Student: The target is putative selenoprotein W 2a from Amblyomma, possibly just one domain: MRLRPRFEDLKRRILAKVPHATVTGATGRTRSFEVEINGVAVYSKLKNDRFPNFEEVVTRVLEASEGKPVQPVTGTQ

The starting antibody Fv, with heavy (HC) and light (LC) chains each numbered sequentially, is: VH: EVKLLESGPGLVAPSESLSITCTISGFPLANNNISWIRQPPGKGLEWLGVILANNQTFFNSLFKSRLSITRDNSKSQVFLEMDSLQTDDTAMYYCAKLTSAPPGGYWGQGTSVTVSS VL: EIVMTQSPKFMSTSIGDRVNITCKATQNVLEFVTWYQQKPGQSPQALIFLADERATGVPARFTGSGSGTDFTLTINNVKSEDLADYFCLQLTQLPLTFGSGTKLEIK

The two are predicted to dock like this:
Amino acid sequence: MRLRPRFEDLKRRILAKVPHATVTGATGRTRSFEVEINGVAVYSKLKNDRFPNFEEVVTRVLEASEGKPVQPVTGTQ
Amino acid sequence: EVKLLESGPGLVAPSESLSITCTISGFPLANNNISWIRQPPGKGLEWLGVILANNQTFFNSLFKSRLSITRDNSKSQVFLEMDSLQTDDTAMYYCAKLTSAPPGGYWGQGTSVTVSS
Amino acid sequence: EIVMTQSPKFMSTSIGDRVNITCKATQNVLEFVTWYQQKPGQSPQALIFLADERATGVPARFTGSGSGTDFTLTINNVKSEDLADYFCLQLTQLPLTFGSGTKLEIK
Repeated sequence: MRLRPRFEDLKRRILAKVPHATVTGATGRTRSFEVEINGVAVYSKLKNDRFPNFEEVVTRVLEASEGKPVQPVTGTQ
Repeated sequence: EVKLLESGPGLVAPSESLSITCTISGFPLANNNISWIRQPPGKGLEWLGVILANNQTFFNSLFKSRLSITRDNSKSQVFLEMDSLQTDDTAMYYCAKLTSAPPGGYWGQGTSVTVSS
Repeated sequence: EIVMTQSPKFMSTSIGDRVNITCKATQNVLEFVTWYQQKPGQSPQALIFLADERATGVPARFTGSGSGTDFTLTINNVKSEDLADYFCLQLTQLPLTFGSGTKLEIK
């Protein structure tokens, strides 16, 4: 429940910079917030116990949209 | 209940093409990525490629020129095409949802493909 | 491409033993390693995801550890039904790559 607003905030930020991105989410385990870009894992809140840095996620999505290899997100909020 | 089921030709002559269909139930294909993996007899797993929810594809470079992956969301099906098969392409072929997110990934039961003259 | 070097390739063990299977990655894969069990005649089934999280229904005697480049699957109190091949998978970089596998035999 508390994670849905965070997903919508992240989706909004991604679409602002990469308007043609396909952003999907699914209800997961309580306390999880797991991020994949183009089929590779980039961040796990389950392991880090913190949300990812959303601007870093957006940067990784932008890089991927430009054809660059997907890089993990290491920053937290 | 999540299920992935591969259906393929079983036997393929050398130099011919392979077509395998993955039929999916238990989750909406439209929102998900599907990978193809193969396992030659007695050997390890080889990732062949993936089709993303947005229909973009990525292939293992070892197979890139021979592979095509497509999907039909209305039928909940994903299709693997592979050209120019040789005997060392004999393997069990799987479709799978590969993810690090809980509850983890799901695999089909596999379909056996033998390349023999 | 990230190579996952898995050892041992073969292991023969007795019921009740403790078994360690390792995977080493050529590059940092953080925690994004999944361990699979493949019983004879079956497709792979996930045991451990995110390096140390048990998949649903997996007994507590299976544990995962490690991060970065070095990962271990531990099977405590081995049982006869643990006869299988075991594989790691990294999910950080395309192409996704599997370890070469460990065949576990039970005496």

How does it sit?

Tutor: HC loops meet target T22, R29, E34, E36 and N38. LC F32 lies along the target's A41–S44 strand, while LC D52 and E53 form salt bridges with its helical K47. Every structure and binding effect we discuss is computed, not measured.

Student: HC S100 makes a backbone hydrogen bond with target E36, as LC L91 does with A41. Any binding benefit from S to H at HC position 100 with L to M at LC position 91?

Tutor: Yes, a predicted benefit, so this becomes the working design. Both bonds persist. Histidine also packs on target E34, E36 and A41 and hydrogen-bonds to E36 and the Y43 backbone. That reach probably helps, though the mutations aren't separated.

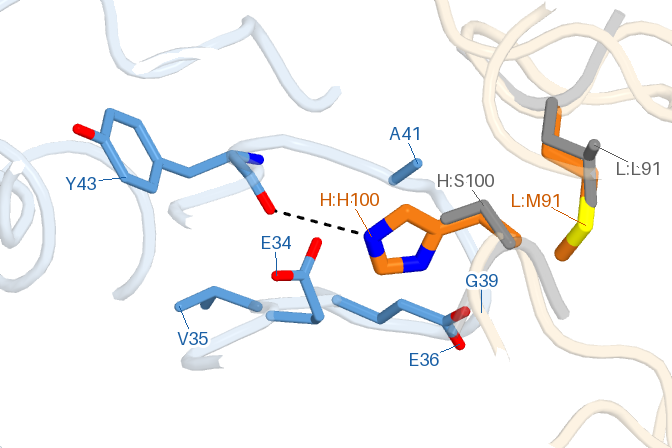
HC S to H at 100 and LC L to M at 91 near target E36, A41 and Y43, with old side chains gray, new ones orange and target residues blue. In every panel, a dashed line is a polar contact in that particular model; the text follows the consensus of the predictions, so the two can differ.

Student: HC P102 touches target R29 and L46; LC F32 touches A41–Y43. Would P to L at HC position 102 with F to W at LC position 32 be worth keeping?

Tutor: No, predicted binding declines. Tryptophan reaches no additional residues and leucine loses L46. Proline's rigidity may help position the loop.

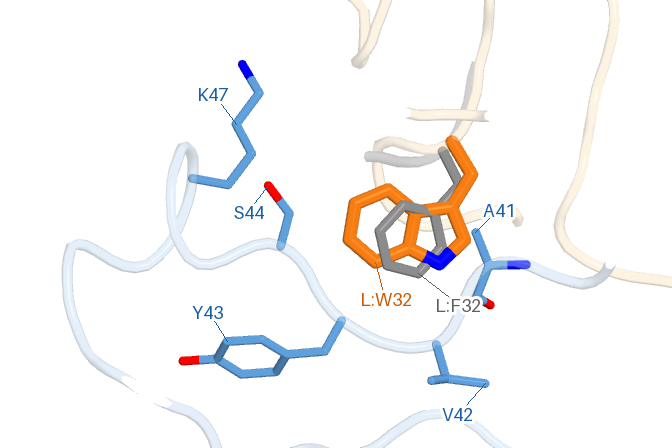
LC F to W at 32 beside target A41–S44.

Student: HC L52 rests on target N38, and HC H100 bridges the E36 and Y43 strands. Would L to N at HC positions 52 and H to N at 100 tighten or loosen the grip?

Tutor: Loosen it, the predictions say. HC N52 hydrogen-bonds to target N38, but HC N100 retains only its backbone bond, probably being too short to replace histidine.

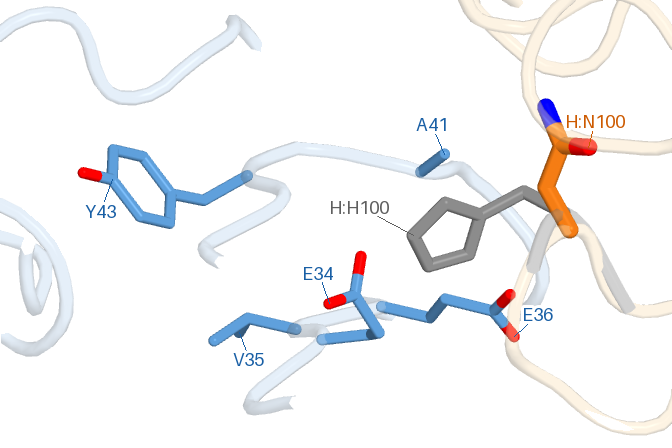
HC H to N at 100 near target E34, E36 and Y43.

Student: LC E31 touches target K47, and LC E53 now pairs with R29. With E to D at LC position 31 and E to I at 53, should we expect improvement?

Tutor: Yes, improvement is expected, and both join the working design. Aspartate still touches K47, while isoleucine trades the salt bridge for packing on target L46. Covering that hydrophobic side chain plausibly helps.

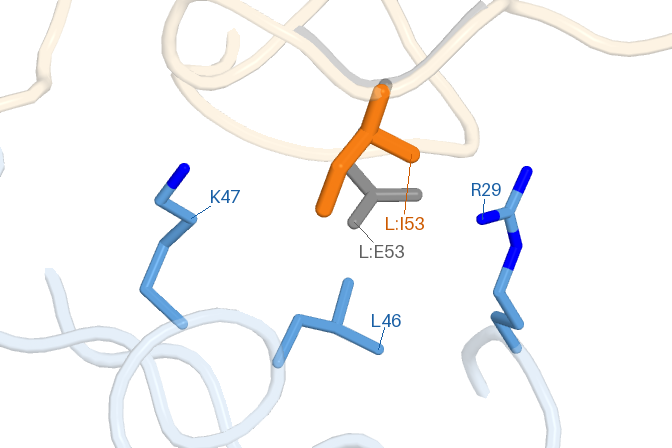
LC E to I at 53 near target R29, L46 and K47.

Student: Any benefit from H to Y at HC position 100, the strand-bridging residue, with M to Y at LC position 91, bonded to target A41?

Tutor: None; it's a predicted liability. LC Y91 adds packing on A41, but HC Y100 loses histidine's hydrogen bonds. An aromatic ring alone seems insufficient.

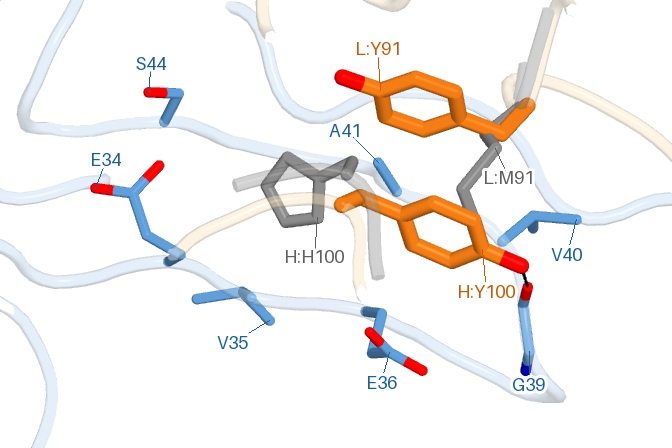
HC H to Y at 100 and LC M to Y at 91 near target E36 and A41.

Student: LC D31 and I53 touch target K47 and L46. Would D to G at LC position 31 with I to G at 53 be worth adopting?

Tutor: No, computed binding declines. Neither glycine holds a steady contact, suggesting that side chains against this helix matter.

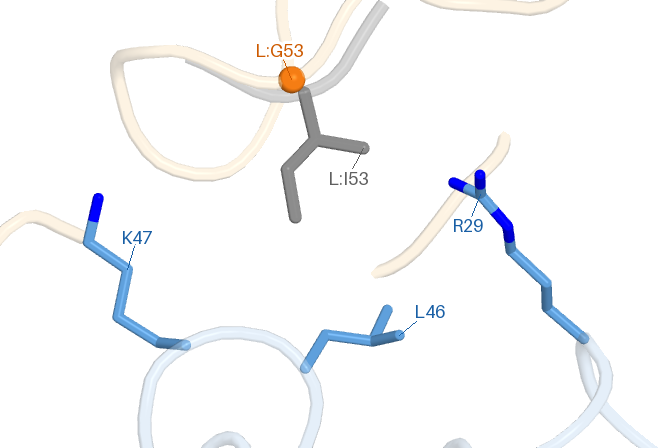
LC I to G at 53 near target L46 and K47.

Student: LC F32 covers target A41–Y43, and LC D52 pairs with K47. Would F to Y at LC position 32 with D to Q at 52 tighten or loosen things?

Tutor: Loosen them greatly, as modelled. Tyrosine adds hydrogen bonds to the target's V42 and Y43 backbone, but glutamine reduces the salt bridge to a hydrogen bond. The lost charge may outweigh those gains.

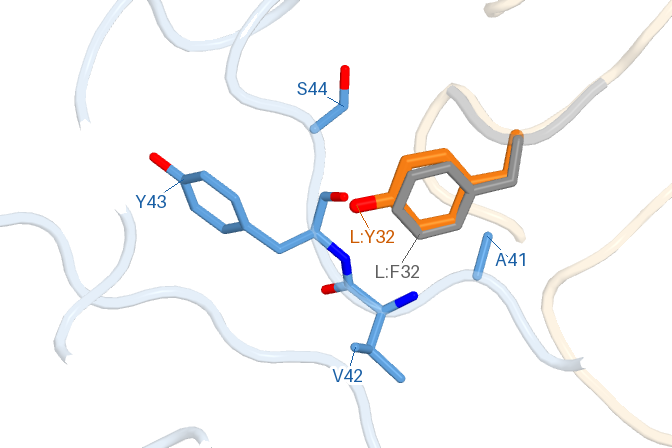
LC F to Y at 32 beside target V42 and Y43.

Student: HC A101 touches target E34, and LC M91 bonds to A41. Should we expect improvement from A to D at HC position 101 with M to N at LC position 91?

Tutor: No, expect a steep decline. Asparagine keeps the backbone bond, but aspartate leaves E34 and only grazes target G28, perhaps through charge repulsion. HC H100 also loses its Y43 bond.

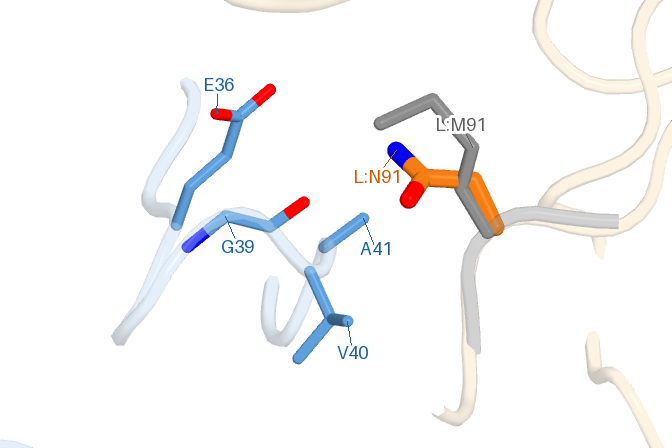
LC M to N at 91 near target V40 and A41.

Student: Any benefit from A to K at HC position 101, again beside target E34, with L to V at LC position 30, which touches P72?

Tutor: None; it's a large predicted liability. Valine keeps P72, but lysine turns toward target A26–G28, and HC contacts with T22, N38 and E34 are lost. Position 101 may have little room.

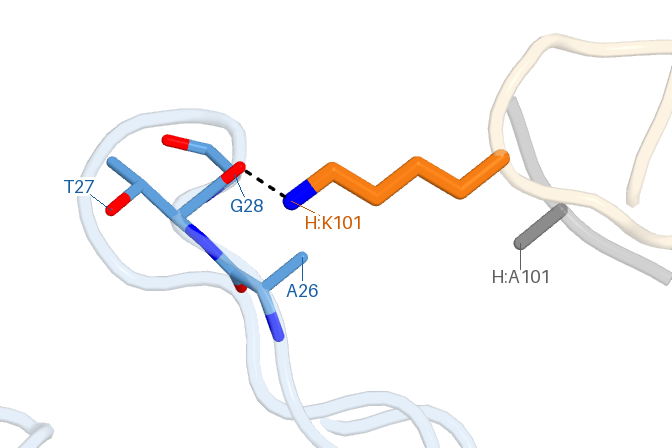
HC A to K at 101 near target A26–G28, with the old binder laid onto the new pose.

Student: LC R54 makes a backbone hydrogen bond with target R29, and LC T92 skims V40 and A41. Would R to Y at LC position 54 with T to F at 92 be worth keeping?

Tutor: No, predicted binding declines sharply. The complex has no reliable placement, so contacts can't explain why.

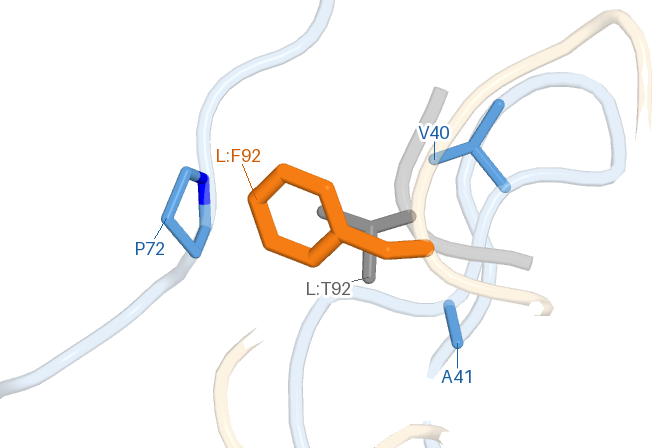
LC T to F at 92 near target V40, A41 and P72.

Student: HC H100 bridges the target strands and LC I53 covers L46. Would reverting them, H to S at HC position 100 and I to E at LC position 53, tighten or loosen the grip?

Tutor: Loosen it, by prediction. Glutamate still touches L46, but serine keeps only the backbone bond, again suggesting that histidine's side chain contributes.

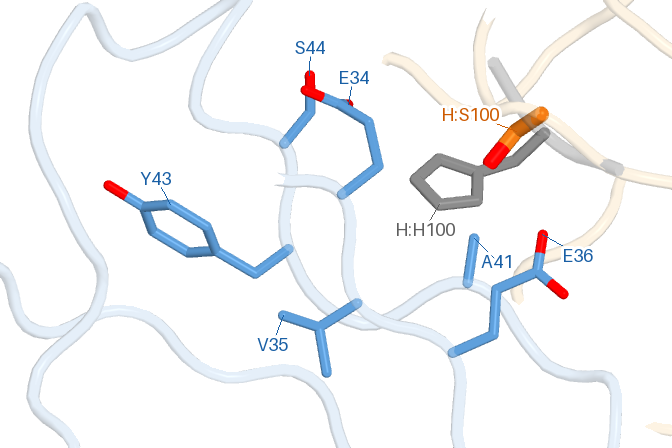
HC H to S at 100 near target E34, E36 and Y43.

Student: HC L98 brushes target E36, and LC L96 brushes G39. Should we expect improvement from L to F at HC position 98 with L to E at LC position 96?

Tutor: No, expect a decline. Both remain marginal to the interface, so the contacts offer little explanation.

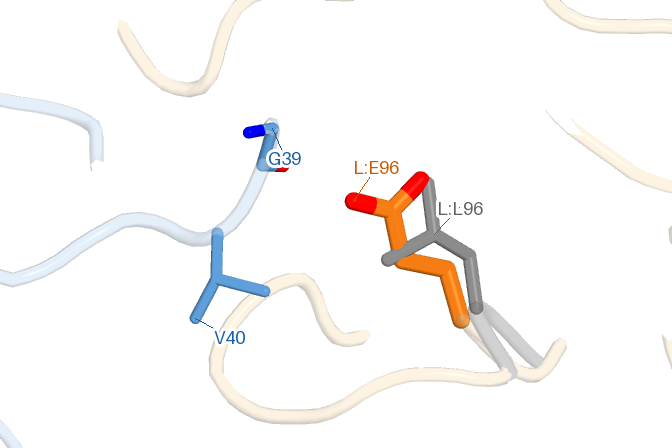
LC L to E at 96 near target G39 and V40.

Student: HC T99 grazes target E36, and LC D52 pairs with K47. Any benefit from T to G at HC position 99 with D to N at LC position 52?

Tutor: None; the predicted loss is large. Asparagine offers K47 only a hydrogen bond, as glutamine did. HC H100 also loses its E36 bonds, perhaps because glycine loosens the loop.

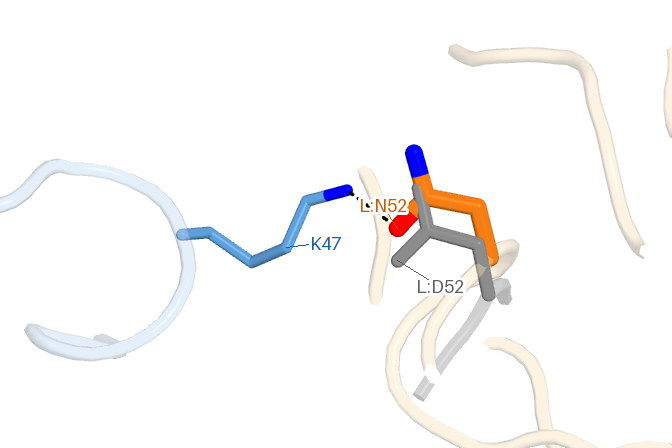
LC D to N at 52 beside target K47.

Student: HC A53 has no steady contact, HC P103 touches target G28, and LC L94 touches V40. Would A to P at HC position 53, P to D at HC 103 and L to Q at LC 94 be worth adopting?

Tutor: Yes, predicted binding improves, and all three enter the working design. Aspartate forms a salt bridge with target R29. Glutamine keeps V40 and hydrogen-bonds to the N38 backbone, while proline just reaches T22. The new polar pairings may share the credit.

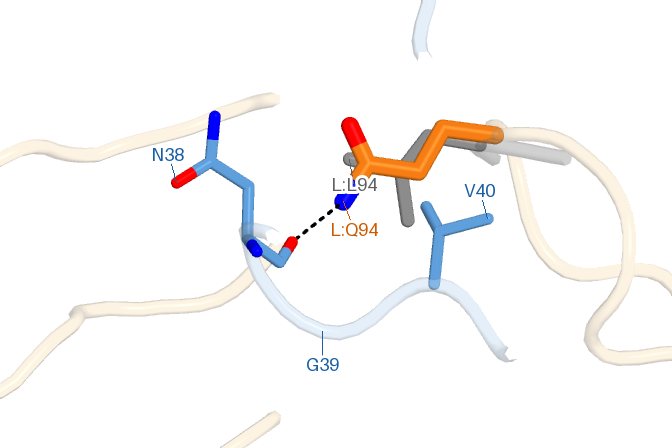
LC L to Q at 94 near target N38–V40.

Student: HC A101 touches target E34, P102 touches R29 and L46, and D103 pairs with R29. Would A to K at HC position 101, P to Q at 102 and D to S at 103 tighten or loosen the grip?

Tutor: Loosen it greatly, in the model. Lysine touches E34, but glutamine drifts toward target A26 and T27, and serine hardly reaches R29. Losing both packing and salt bridge is a likely cause.

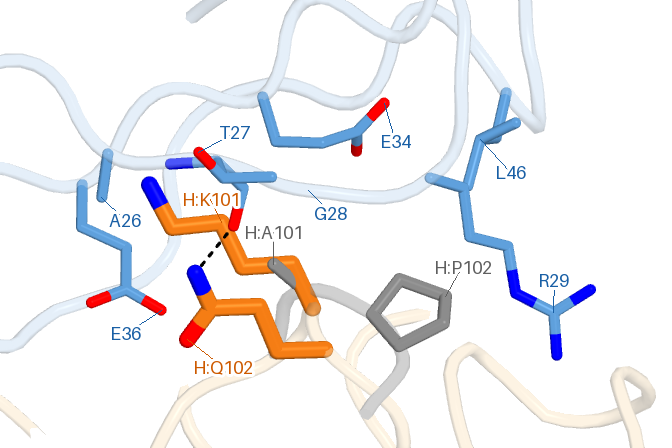
HC P to Q at 102 and A to K at 101 near target A26–R29, E34 and L46.

Student: Which design is best overall?

Tutor: The one carrying HC P53, H100 and D103 with LC D31, I53, M91 and Q94. Its predicted binding is far better than the start's, with moderate confidence in the interface.

Its sequence is: VH: EVKLLESGPGLVAPSESLSITCTISGFPLANNNISWIRQPPGKGLEWLGVILPNNQTFFNSLFKSRLSITRDNSKSQVFLEMDSLQTDDTAMYYCAKLTHAPDGGYWGQGTSVTVSS VL: EIVMTQSPKFMSTSIGDRVNITCKATQNVLDFVTWYQQKPGQSPQALIFLADIRATGVPARFTGSGSGTDFTLTINNVKSEDLADYFCLQMTQQPLTFGSGTKLEIK

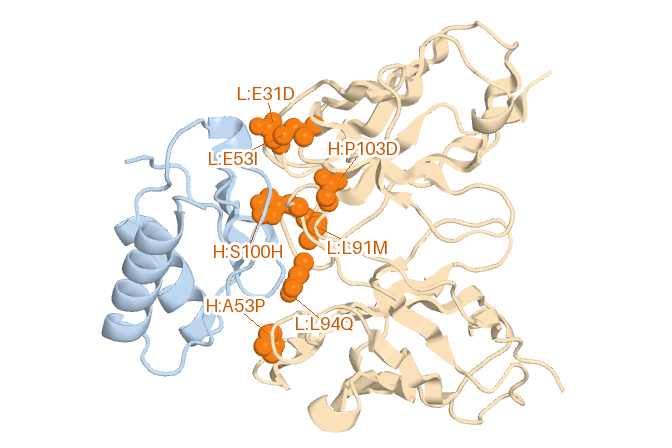
The final complex, target pale blue and binder pale orange, with side chains changed from the start as orange spheres.

Student: So what does this target want?

Tutor: The predictions favor histidine at HC 100, bridging target E36 and Y43, followed by compact A101 and rigid P102. They favor acids at LC 52 and HC 103 for target K47 and R29, hydrophobic LC F32 and I53 against the strand and L46, and LC Q94 reaching the N38 backbone. They argue against neutralizing LC 52, charging HC 101 or stripping contacts down to glycine. Because the mutations come in groups, each individual preference remains an inference.